The target is an OmpR/PhoB-type domain-containing protein from Paenibacillus.

Target sequence: MNEHKIYLRENCFIDFKKSIFMKKDLPCALTQNEIRLLELLTANSGQIVTYTALLAIFYDEIESRNLHVHMSRLRKKIEEVPRKPINLLSVRGIGYILVVQDPEIQRCAK

Starting nanobody, numbered sequentially along the chain: DVQLQESGGGLVQAGGSLRLSCAASGSISMFFIMGWWRQAPGKEREFVARIYKDGDTALADSVKGRFTISIDSAENTLALQMNRLKPEDTAVYYCFAVKRNAYWGQGTQVTVSS

All structures and outcomes here come from computation, and none was measured at the bench.

## Design 1: position 99

Q: Binder K99, in CDR3, hydrogen-bonds through its backbone to target N44. What does K to R at position 99 do?

A: Computed binding goes down, so the starting sequence remains the working design. The mutant cannot be placed reliably on the target. Arginine retains both the charge and the backbone groups, so the contacts leave the loss unexplained.

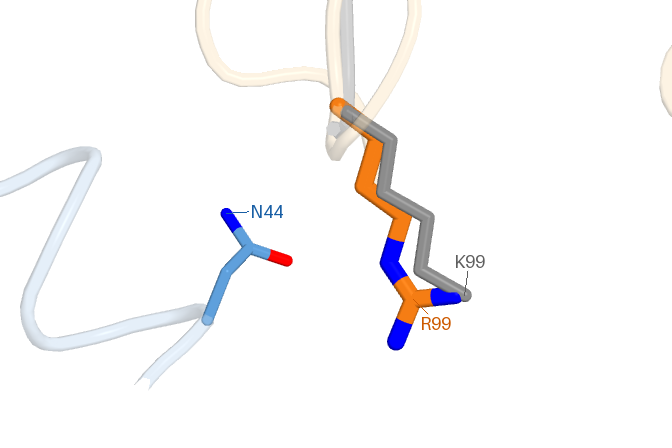
K to R at position 99 near target N44, with the old side chain gray, the new one orange and target residues blue. In every panel, a dashed line is a polar contact in that particular model; a bond that most other predictions lack is treated as absent in the text.

## Design 2: position 50

Q: Binder R50, in CDR2, rests against target Y59. How does R to S at position 50 fare?

A: It scores far below the working design, and no dependable binding arrangement emerges. Serine may lack the reach or charge this site needs.

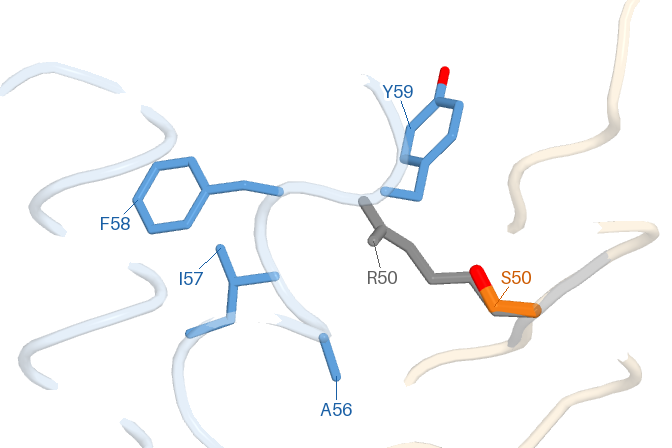
R to S at position 50, overlaid on the earlier pose, with target A56, I57, F58 and Y59.

## Design 3: position 32

Q: Binder F32, in CDR1, lies against target E39 and L40. What follows from F to L at position 32?

A: The mutation is computed to be strongly unfavorable, and the binder's placement becomes uncertain. Leucine is also hydrophobic, which suggests that the ring's size or flat shape matters.

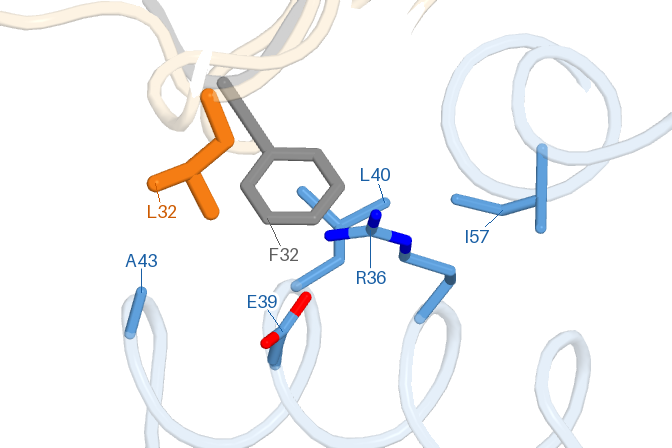
F to L at position 32, with target R36, E39, L40 and I57.

## Design 4: position 50

Q: What if R to W at position 50 replaces the binder arginine touching target Y59 with a large aromatic residue?

A: Computed binding goes down sharply, with no trustworthy model of the complex. Bulk alone apparently cannot stand in for arginine's flexible, charged chain.

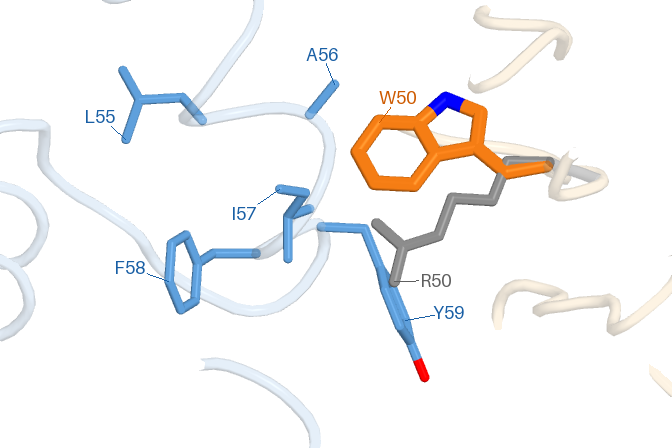
R to W at position 50, overlaid on the earlier pose, with target L55 through Y59.

## Design 5: position 33

Q: Binder I33, in CDR1, touches A56 and I57 on a target helix. What comes of I to V at position 33?

A: This design scores below the working design. V33 makes no consistent target contact, and binder R100 loses its packing against target V49. One carbon smaller, valine probably falls short of the helix.

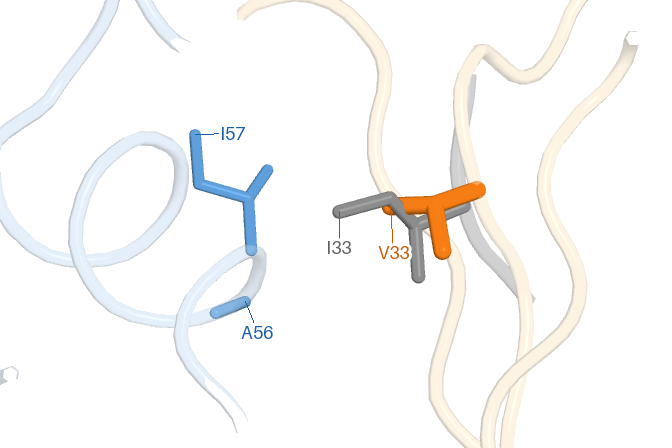
I to V at position 33, with target A56 and I57.

## Design 6: position 52

Q: Binder Y52, in CDR2, leans on target R36 and hydrogen-bonds to the backbone of target I57. How about Y to P at position 52?

A: It is computed to be highly unfavorable, and the binder finds no convincing position. Proline removes the ring and hydroxyl while constraining the backbone, and any of these changes could contribute.

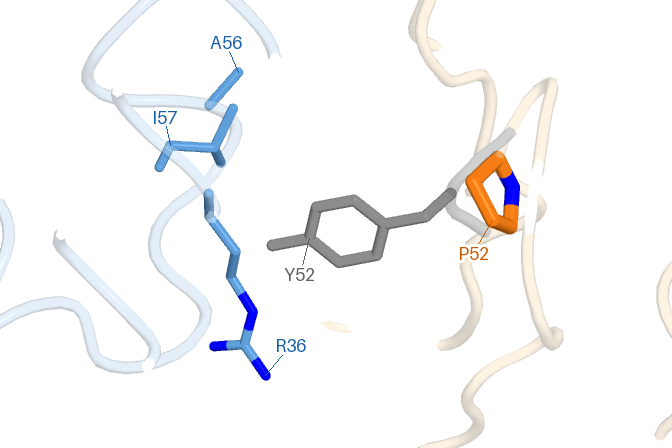
Y to P at position 52, with target R36, A56 and I57.

## Design 7: position 102

Q: Binder A102, in CDR3, contacts target T52. What happens with A to V at position 102?

A: Computed binding goes up, and this becomes the working design. V102 covers both T52 and A53 on the target helix, where its extra methyl groups likely bury more surface. Elsewhere, binder F32 gains contact with target R36, and binder N101 hydrogen-bonds to target T50. Binder K99 loses its bond to target N44, and binder R100 its contact with target V49.

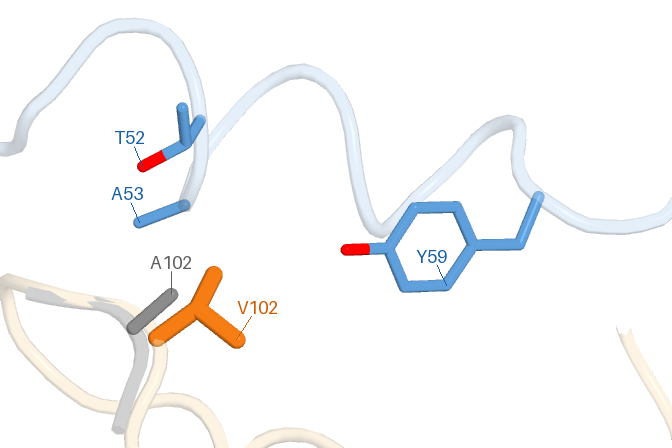
A to V at position 102, with target T52, A53 and Y59.

## Design 8: position 101

Q: Given the hydrogen bond from binder N101 in CDR3 to target T50, what does N to H at position 101 do?

A: It scores about level with the working design, which keeps N101. Histidine sits against target T50 without the bond, so packing may compensate for it.

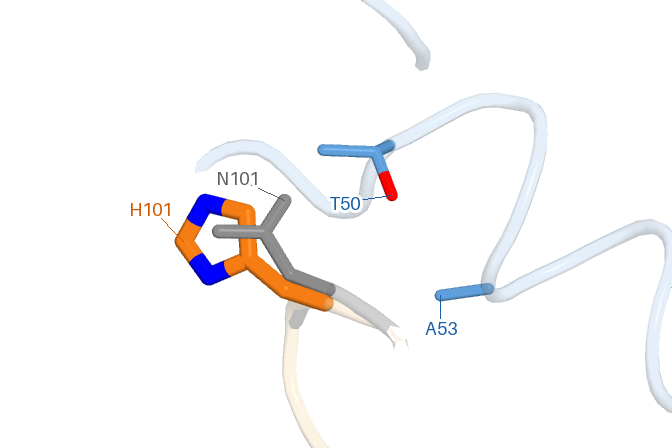
N to H at position 101, with target T50 and A53.

## Design 9: position 50

Q: Binder R50 now lies near target R36, another positive charge. What is the effect of R to L at position 50?

A: Computed binding goes down steeply. The nanobody docks differently, with L50 against target L89. Arginine seems to help maintain the original orientation, outweighing any repulsion from its neighbor.

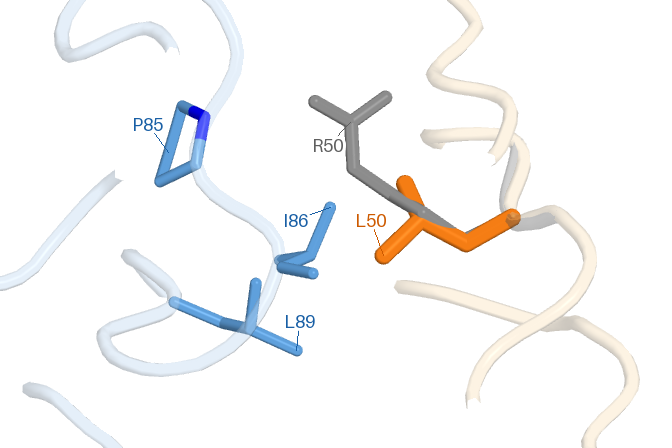
R to L at position 50, with the earlier binder overlaid on this design's pose, beside target P85, I86 and L89.

## Design 10: position 32

Q: Binder F32 now touches target R36, E39, L40 and I57. How does F to Y at position 32 compare?

A: It scores above the working design and is carried forward alongside V102. Tyrosine preserves the packing and adds hydrogen bonds to target R36 and E39. A ring tipped with a hydroxyl plausibly suits this patch, where hydrophobic and charged residues meet.

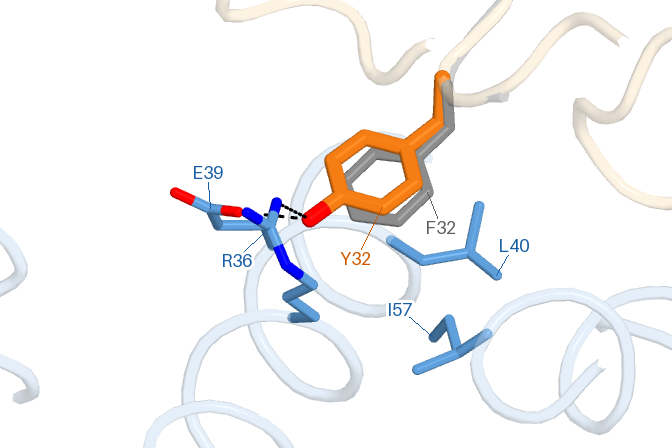
F to Y at position 32, with target R36, E39, L40 and I57.

## Design 11: position 32

Q: Binder Y32 packs into that patch and hydrogen-bonds to target R36 and E39. Where does Y to L at position 32 lead?

A: The result scores far below the working design. Leucine touches the same residues but forms no hydrogen bonds to them, and binder R50 comes near the like charge of target R36. Since leucine also fares poorly in place of phenylalanine, the missing ring probably matters too.

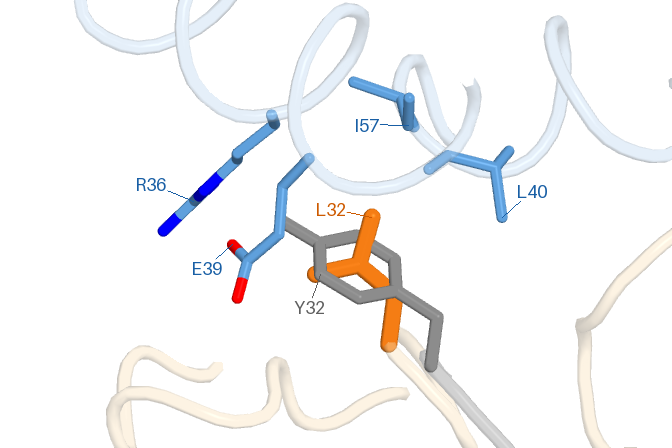
Y to L at position 32, with target R36, E39, L40 and I57.

## Design 12: position 98

Q: Binder V98, in CDR3, sits against target A53. What does V to M at position 98 bring?

A: The mutation is computed to be very unfavorable, and the model cannot settle on a complex. The longer methionine may crowd a space suited to compact valine.

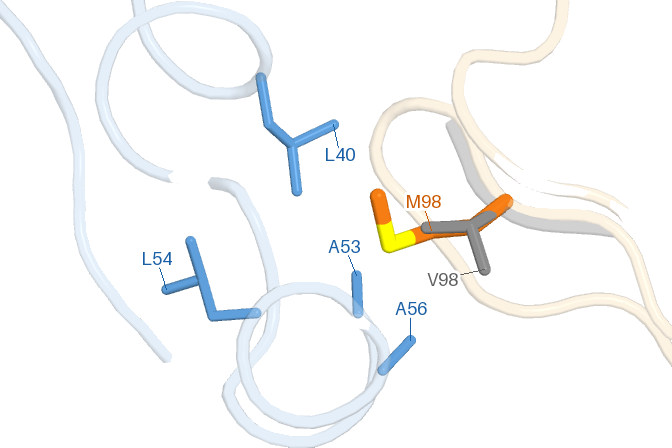
V to M at position 98, overlaid on the earlier pose, with target L40, A53, L54 and A56.

## Design 13: position 32

Q: Binder Y32 bonds to both positive R36 and negative E39 on the target. What about Y to D at position 32?

A: Computed binding goes down a long way, and no reliable placement is found. Aspartate could in principle pair with target R36, but it gives up the ring and may be repelled by target E39.

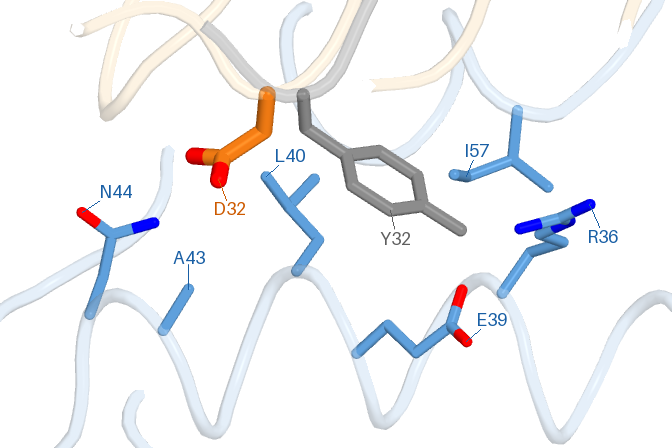
Y to D at position 32, with target R36, E39, L40 and I57.

## Design 14: position 52

Q: Binder Y52 still contacts target R36 and bonds to the backbone of target I57. How does Y to W at position 52 turn out?

A: Computed binding is about unchanged, and Y52 stays. Tryptophan keeps the R36 contact without the backbone bond. Binder F47 gains contact with target D60, while binder Y32 loses its bond to target R36 and its contact with target I57. Alongside the proline result, this suggests that an aromatic face matters more here than the backbone bond.

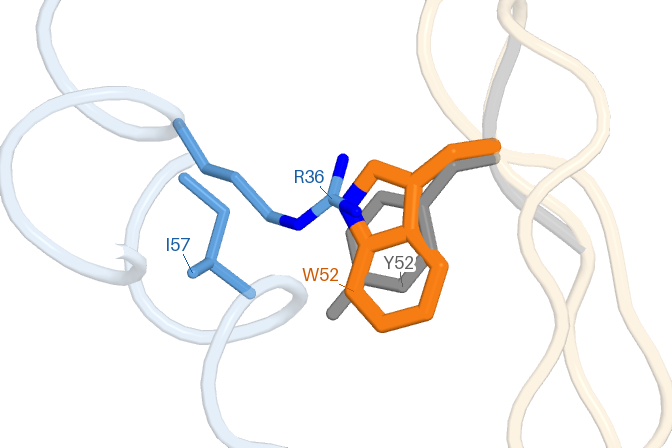
Y to W at position 52, with target R36 and I57.

## Design 15: position 33

Q: Binder I33 meets target A56 and I57. What happens when I to L at position 33 moves the side chain's branch point?

A: The mutation is computed to be favorable and joins Y32 and V102 in the working design. L33 itself touches only target A56. However, binder Y32 gains a hydrogen bond to the backbone of target R36, and binder F47 and A58 reach target D60. Leucine may keep the reach that valine lacks while letting the wider interface settle better.

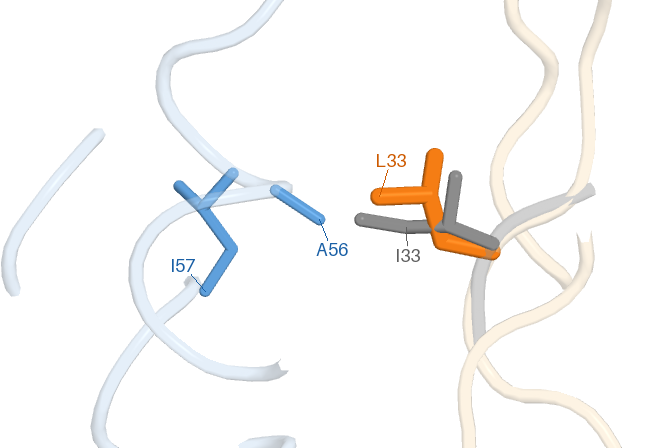
I to L at position 33, with target A56 and I57.

## Design 16: position 50

Q: Binder R50 now lies against target D60 and forms a salt bridge with it. What results from R to G at position 50?

A: It scores far below the working design, so R50 stays. The binder adopts another orientation, in which glycine has no lasting target contact. As with serine, tryptophan and leucine, the likely problem is losing a long, positive side chain.

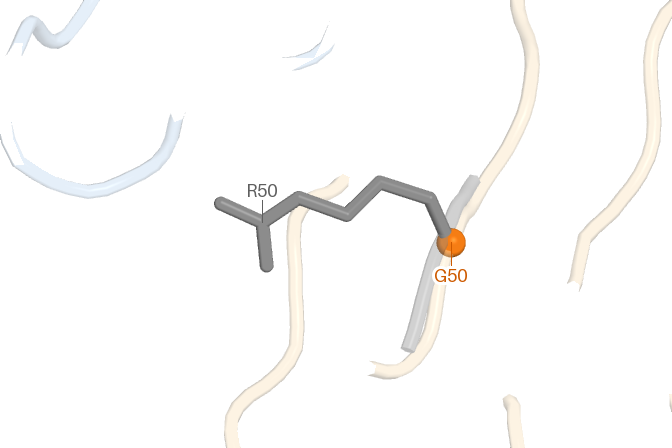
R to G at position 50, with the earlier binder overlaid on this design's pose.

## What the target wants

The best design combines F to Y at position 32, I to L at position 33 and A to V at position 102. It scores far above the start, and its interface is predicted with confidence.

Final sequence: DVQLQESGGGLVQAGGSLRLSCAASGSISMFYLMGWWRQAPGKEREFVARIYKDGDTALADSVKGRFTISIDSAENTLALQMNRLKPEDTAVYYCFAVKRNVYWGQGTQVTVSS

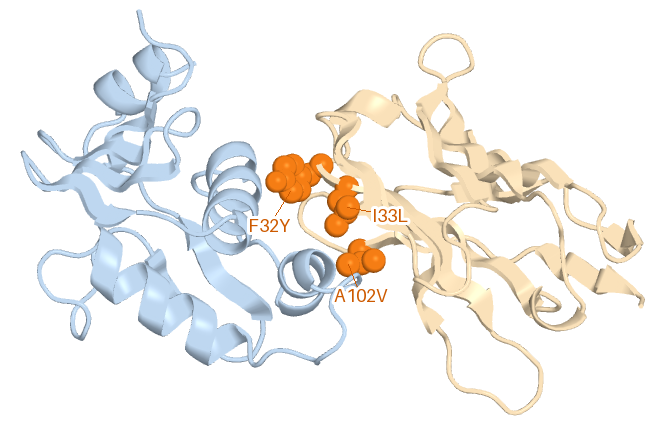
The final complex, with the target pale blue, the binder pale orange and side chains that differ from the start as orange spheres.

In CDR1, the predictions favor tyrosine at position 32, where it packs against target R36, E39 and L40 and hydrogen-bonds to the charged pair. At position 33 they favor leucine against target A56.

In CDR2, they favor arginine at position 50, paired with target D60, and an aromatic residue, tyrosine or tryptophan, at position 52 against target R36. Binder D54 and D56 form salt bridges with that same R36, and binder W37, F47 and F96 pack around target Y59, though no mutation tests these residues.

In CDR3, they favor compact valines at positions 98 and 102, both touching target A53. Position 101 accepts asparagine or histidine beside target T50. Binder R100, also untested, hydrogen-bonds to target Q47 and T50.

For computed binding, the choices to avoid are leucine or aspartate at position 32, valine at 33, proline at 52, methionine at 98, arginine at 99, and all the tested replacements of arginine at 50.